The target is the NifU N-terminal domain-containing protein from Phycisphaerales.

Target sequence: MPYNVVEFQETPNPHAMKCVLDRAIAESPRSYFSREQAAADPLASSLFALEGVTNVLMLGNFVTVSKAPGASWKALKAGVERAMKAAT

Starting minibinder: NEEGIEIGVEDLRKLIEELKRDPEKYDEFMHDVGHAVMAGVLDEEAIRLMLRQLARLVYGERGNRVSERRLRRLVKDFRPIVLEELRRRRQ

Folding the sequences together gives this model.
């Protein structure tokens, strides 16, 4: 089921970005600190497939994506939009 | 008490202490809230969702019966309590 990213919001952590969605994705938190933890969650796995993603948090109507130092937010924002729209 | 769950400030501290009796659930909760704190995304809506999750972890599906009004009353107290608990965990 696709999601559209309505807004990217900066956070106090420069290596984390809050991705606000057009509808709720998780009533209970879903938090992943590695690709291995995300293996059973197809959407989280697709986010970890993006280069440099280190953490994913899904809660309410947002997804927070964290990145390795040196990874590009411009590339990651585009990748996140594609992954959320491709969600099934 | 309608067999429902009334959550006050003292009850919030008690819920966290009760959750510690199940280390896996406690670690799961603190993992999630710690992530939200670290990312700076623990706003009022996120806090209400975390409070509901805490109630579910302690009371099972009965935690779904805590009213939204009750949860909203706990929002401002939630952050300082979990920050204290996170600090305690680091030691």

All structures and binding effects here are model predictions, and experiments might show otherwise.

The p.Ala36Arg variant is predicted to bind far worse than the starting design. The binder's Ala36, in helix 2, only grazes the target's Leu57, and with arginine the complex has no reliable placement. A long, charged side chain probably cannot fit against this hydrophobic strand residue.

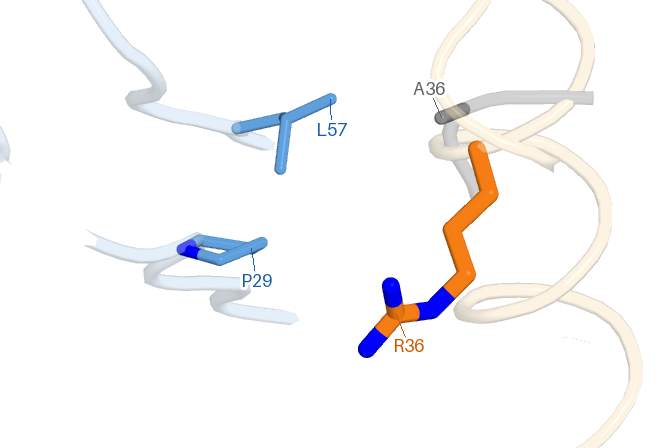
The p.Ala36Arg swap near the target's Pro29 and Leu57, with the old side chain gray, the new one orange and target residues blue. Throughout, dashed lines are the polar contacts of just the one model drawn; the description keeps to bonds found in a majority of the models.

The p.Ala36Arg/p.Arg56Phe mutation severely compromises predicted affinity, again leaving the binding mode uncertain. In helix 3, Arg56 forms a salt bridge with the target's Glu27 and a hydrogen bond to its Ser28. Phenylalanine can make neither, but Arg36 alone is so damaging that we learn little about position 56.

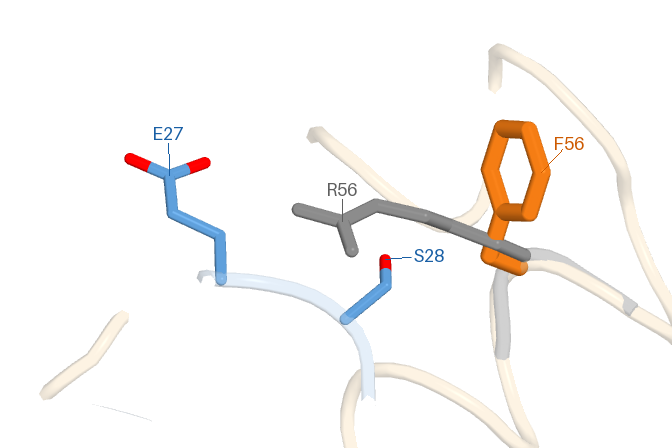
The p.Arg56Phe swap near the target's Glu27 and Ser28, with the mutant overlaid on the earlier design's pose.

In silico, p.Glu18Ile/p.Asp32Asn should raise affinity, and it becomes the running best. Binder position 18, in helix 1, has no lasting target contact before or after, while Asn32 in helix 2 rests on the target's Pro29 as aspartate does. The binder's His31 and Met38 gain packing against the target's Ser31 and Phe33, respectively, and its Gln53 loses a hydrogen bond to Ser28. Removing charge beside a proline may help, but neither swap can be credited separately.

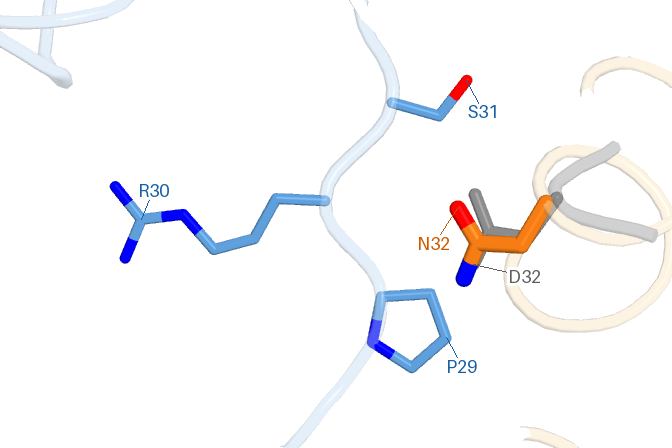
The p.Asp32Asn swap near the target's Pro29, Arg30 and Ser31.

The p.Ala36Leu/p.Ala46Ser mutant is expected to underperform the running best. Leu36 merely brushes the target's Leu57 and Leu59. In helix 3, Ala46 sits against Leu59, whereas serine only skims that residue and the target's Lys18 and Phe62. The binder's Val41 also loses its packing on Lys18. Either extra bulk at 36 or polarity at 46 could be responsible.

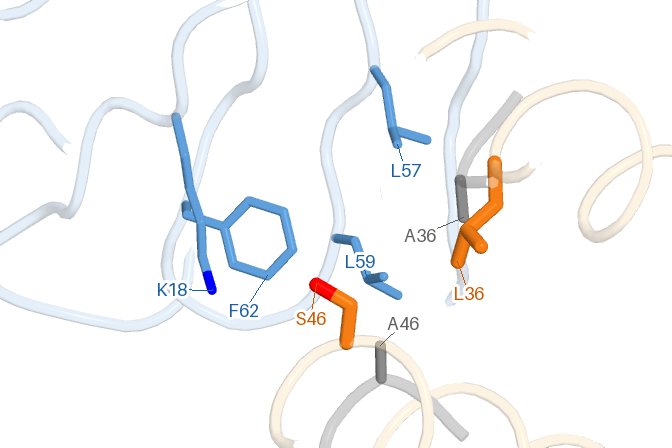
The p.Ala36Leu/p.Ala46Ser swaps among the target's Lys18, Leu57, Leu59 and Phe62.

The p.Leu49Met variant binds worse in the model. Leu49, in binder helix 3, lies against the target's Leu59, and methionine keeps that contact while reaching Gly60. The compact, branched leucine may simply fit better than a longer, flexible chain.

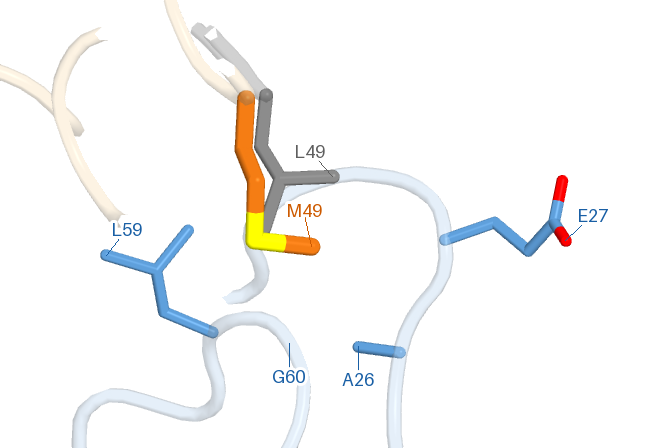
The p.Leu49Met swap near the target's Glu27, Leu59 and Gly60.

The p.Leu49Phe mutation compromises predicted affinity. The ring spreads beyond the target's Leu59 to Glu27, Pro29 and Gly60. The binder's Arg56 gains a hydrogen bond to the Glu27 backbone, but its Val41 comes away from the target's Lys18. Touching more residues need not mean fitting better.

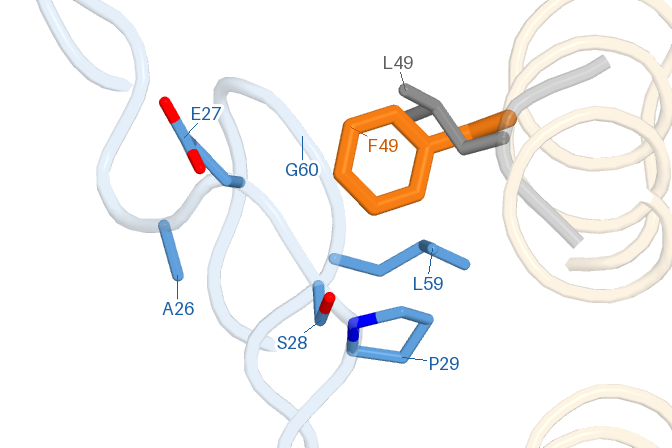
The p.Leu49Phe swap near the target's Glu27, Pro29, Leu59 and Gly60.

In silico, p.Ala46Arg should lower affinity sharply. Where the binder's alanine nestles against the target's Leu59, arginine leaves no dependable docked arrangement. Both its size and its charge are likely unsuited to this nonpolar spot.

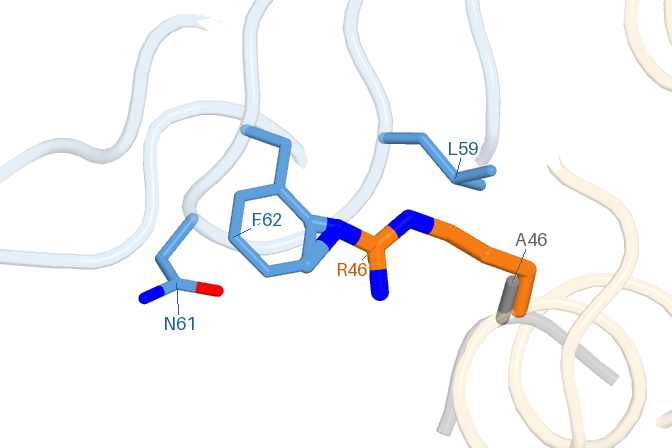
The p.Ala46Arg swap near the target's Leu59, Asn61 and Phe62.

The p.Arg56Lys mutant roughly matches the running best in the prediction and is not carried forward. The binder's Arg56 hydrogen-bonds to the target's Ser28, while lysine keeps the charge but finds no stable partner. That bond apparently contributes little.

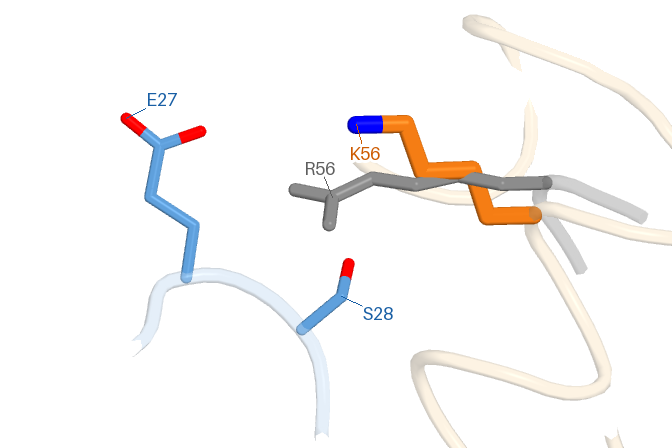
The p.Arg56Lys swap near the target's Glu27 and Ser28.

The p.His31Met variant is predicted to bind far better and becomes the running best. His31, in binder helix 2, hydrogen-bonds to the side chain and backbone of the target's Ser31 and packs against Ser31 and Phe33. Methionine keeps only the Phe33 contact. The binder's Asn32 takes over the bonds to Ser31, and its His35 gains one to the target's Asn55, although its Met38 leaves Phe33. This suggests a better division of labor, with a nonpolar side chain on the aromatic ring and polar neighbors supplying the hydrogen bonds.

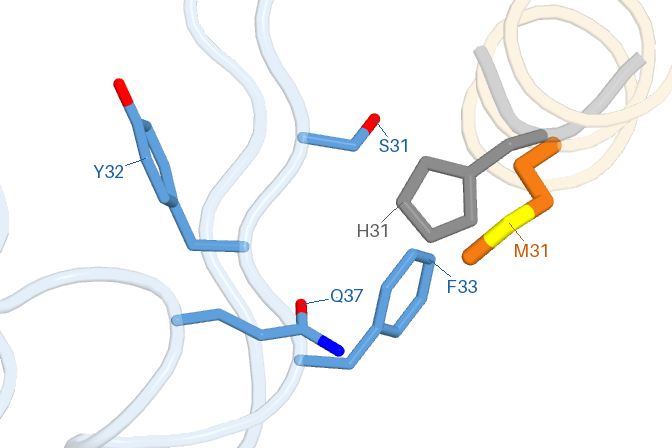
The p.His31Met swap near the target's Ser31, Tyr32 and Phe33.

The p.Met38Gln/p.Ala39Arg mutation compromises modelled affinity. In binder helix 2, Met38 and Ala39 make backbone hydrogen bonds to the target's loop residues Asn13 and Thr11. Gln38 only grazes Asn13, while Arg39 instead lies against the target's Ala16 and Thr64 and bonds to its Ser66. The binder's Asn32 also loses its bond to the Ser31 backbone, and its Val41 leaves Lys18. The new contacts seem not to repay these losses, though the blame cannot be assigned to one swap.

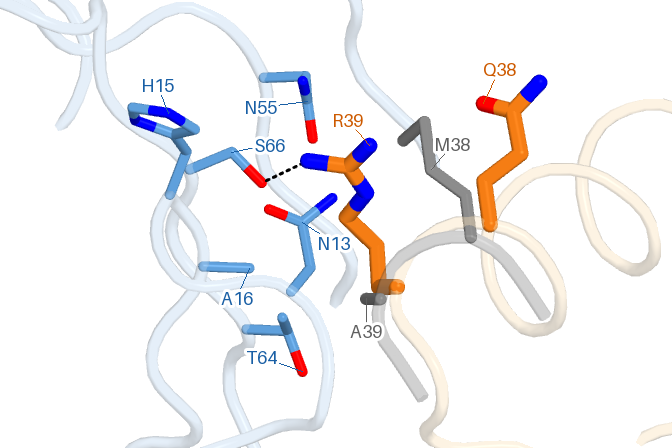
The p.Met38Gln/p.Ala39Arg swaps near the target's Asn13, Ala16, Thr64 and Ser66.

In silico, p.Leu42Phe should raise affinity, making it the running best. Neither side chain at this binder loop position contacts the target consistently, and neighboring Val41 loses its packing on the target's Phe62. The contacts do not explain the gain.

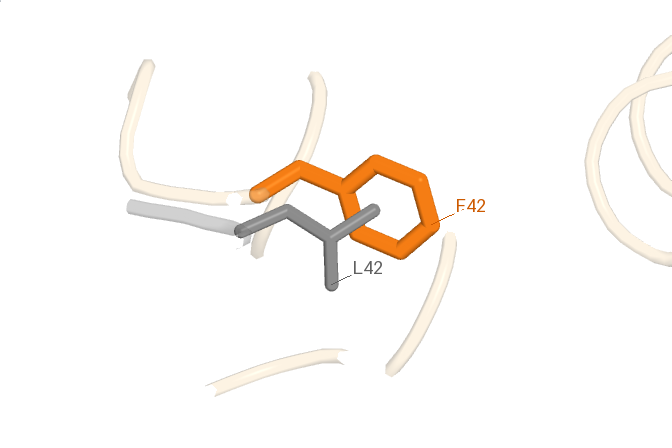
The p.Leu42Phe swap, with no target residue close enough to draw.

The p.Leu49Trp mutant is expected to fall short of the running best. Tryptophan retains the contact with the target's Leu59 and adds Glu27 and Gly60, while the binder's Met31 and Glu45 gain packing on the target's Ser31 and Phe62, respectively. As with methionine and phenylalanine, a wider reach does not pay, which suggests a site shaped for leucine.

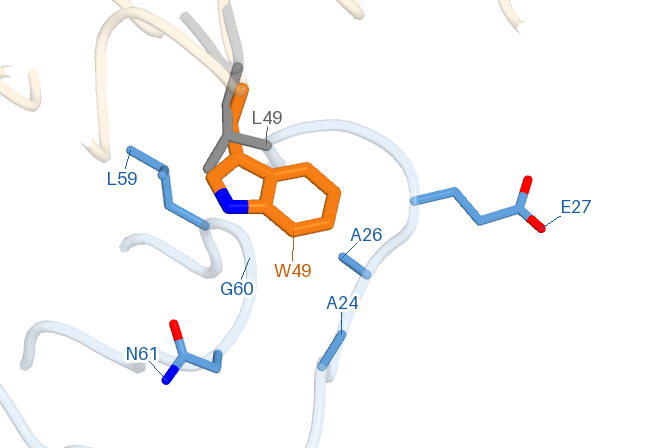
The p.Leu49Trp swap near the target's Glu27, Leu59 and Gly60.

The p.Ala46Asp variant is modelled as binding far worse. The binder's Ala46 now touches the target's Leu59 only lightly, yet aspartate leaves the complex without a credible arrangement. Since both charge signs fare badly, the likely cost is taking a charged group out of water beside a hydrophobic surface.

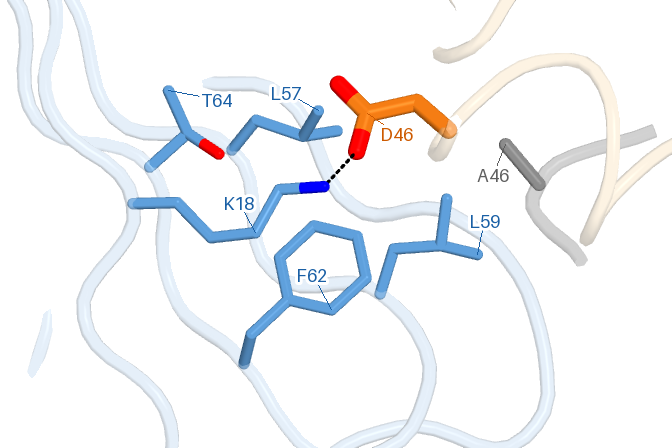
The p.Ala46Asp swap near the target's Lys18, Leu57, Leu59 and Phe62.

The p.Asp43Ser/p.Ala46Glu mutation greatly compromises predicted affinity, and no trustworthy complex emerges. Serine cannot make the salt bridge that Asp43, in the binder's loop, forms with the target's Lys18, and glutamate again puts charge beside the target's Leu59. Glu46 could account for the result alone, so the salt bridge's worth remains unknown.

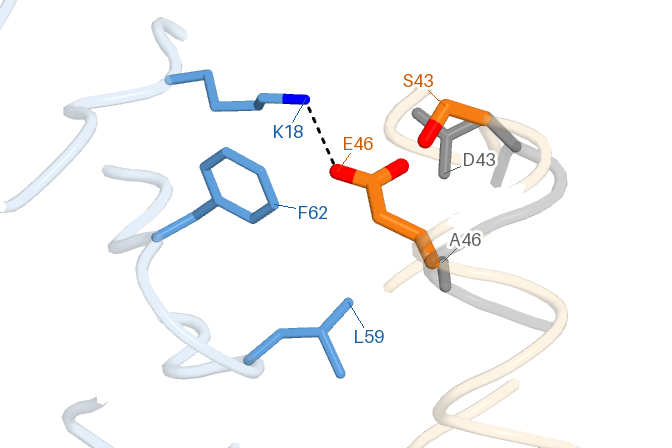
The p.Asp43Ser/p.Ala46Glu swaps near the target's Lys18, Leu59 and Phe62.

In silico, p.Met38Asp should raise affinity, and it becomes the running best. Binder residue 38 makes the same backbone hydrogen bond to the target's Asn13 before and after, so the contacts leave the gain unexplained. A short, charged side chain may suit the local surroundings better than methionine.

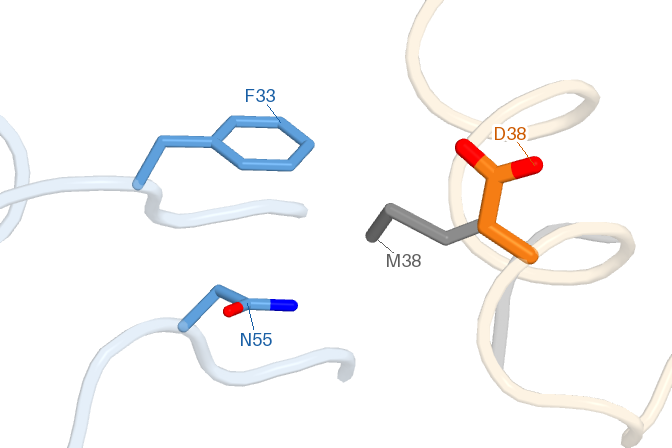
The p.Met38Asp swap near the target's Phe33 and Asn55.

The p.Val41Leu mutant is predicted to underperform the running best by a wide margin. In the binder's loop, Val41 fits against the target's Thr11 and Lys18. Leucine keeps Lys18 but trades Thr11 for Thr64. Both side chains are hydrophobic, so length and branching probably make the difference.

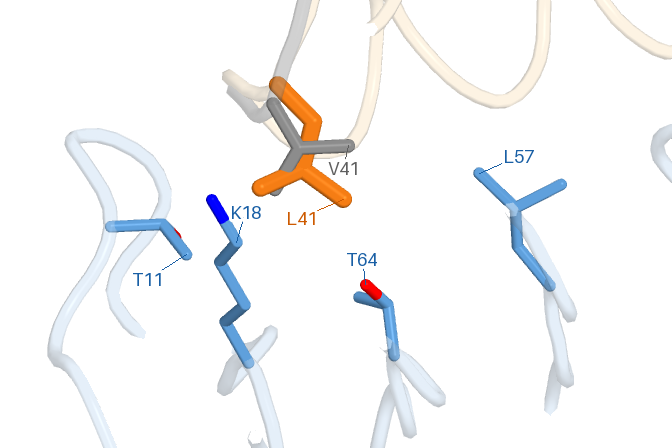
The p.Val41Leu swap among the target's Thr11, Lys18, Leu57 and Thr64.

The p.Asn32Ser variant is expected to bind worse. The binder's Asn32 rests on the target's Pro29 and hydrogen-bonds to the backbone of Pro29 and Ser31, as well as the Ser31 side chain. Serine keeps only that last bond. The binder's His35 also loses its bond to the target's Asn55, though its Gln53 regains one to Ser28. Serine seems too short to replace an amide that both donates and accepts hydrogen bonds across this gap.

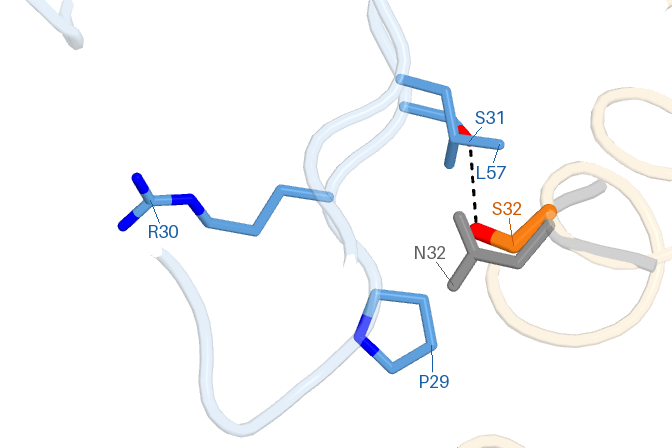
The p.Asn32Ser swap near the target's Pro29, Arg30 and Ser31.

The p.Ala46Val mutation leaves predicted affinity about the same and is not kept. Valine extends alanine's contact with the target's Leu59 to Phe62, and the binder's Met31 and Val41 gain packing on the target's Ser31 and Phe62, respectively. Meanwhile, the binder's Asn32 loses its bonds to the target backbone, and its His35 stops packing on Asn55. A little nonpolar bulk appears tolerable here, with gains and losses perhaps cancelling.

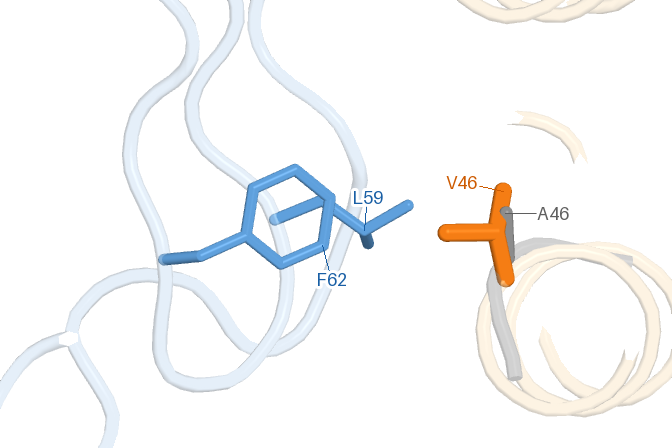
The p.Ala46Val swap near the target's Leu59 and Phe62.

The best design overall carries p.Glu18Ile/p.His31Met/p.Asp32Asn/p.Met38Asp/p.Leu42Phe. It is predicted to bind far better than the starting design, with a confidently modelled interface.

Final sequence: NEEGIEIGVEDLRKLIEILKRDPEKYDEFMMNVGHAVDAGVFDEEAIRLMLRQLARLVYGERGNRVSERRLRRLVKDFRPIVLEELRRRRQ

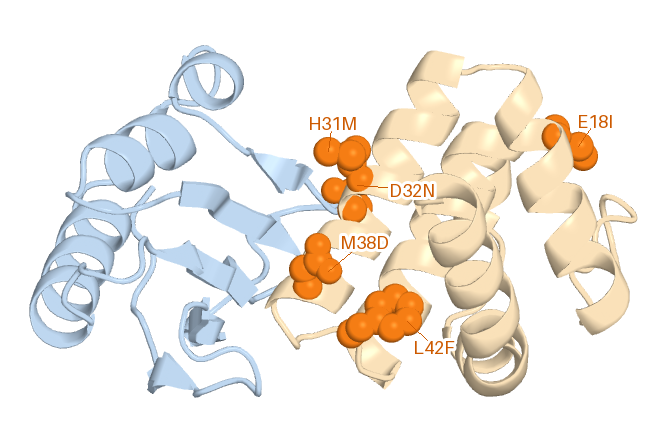
The final complex, with the target pale blue, the binder pale orange and side chains that differ from the start as orange spheres.

For this target, the predictions favor a binder whose helix 2 combines nonpolar packing with well-placed hydrogen bonds. Met31 covers the target's Phe33, and the Asn32 amide engages its Pro29 and Ser31. The binder's His35, never varied, bonds to the target's Ser31 and Asn55 and lies across Phe33, Val56 and Leu57. The backbone of binder residues 38 and 39 holds the target's loop at Asn13 and Thr11.

Elsewhere, the predictions favor nonpolar side chains of modest size in the binder: alanine at 36 near the target's Leu57, valine at 41 against Thr11 and Lys18, and alanine or valine at 46 with leucine at 49 against Leu59. The binder's Asp43 pairs with the target's Lys18, though its value is not isolated, and position 56 accepts arginine or lysine. Asp38 and Phe42 are favored in the binder for reasons the contacts do not reveal. The predictions argue against arginine at 36, charge at 46, a longer side chain at 41, serine at 32 and anything larger than leucine at 49, even when it touches more of the target.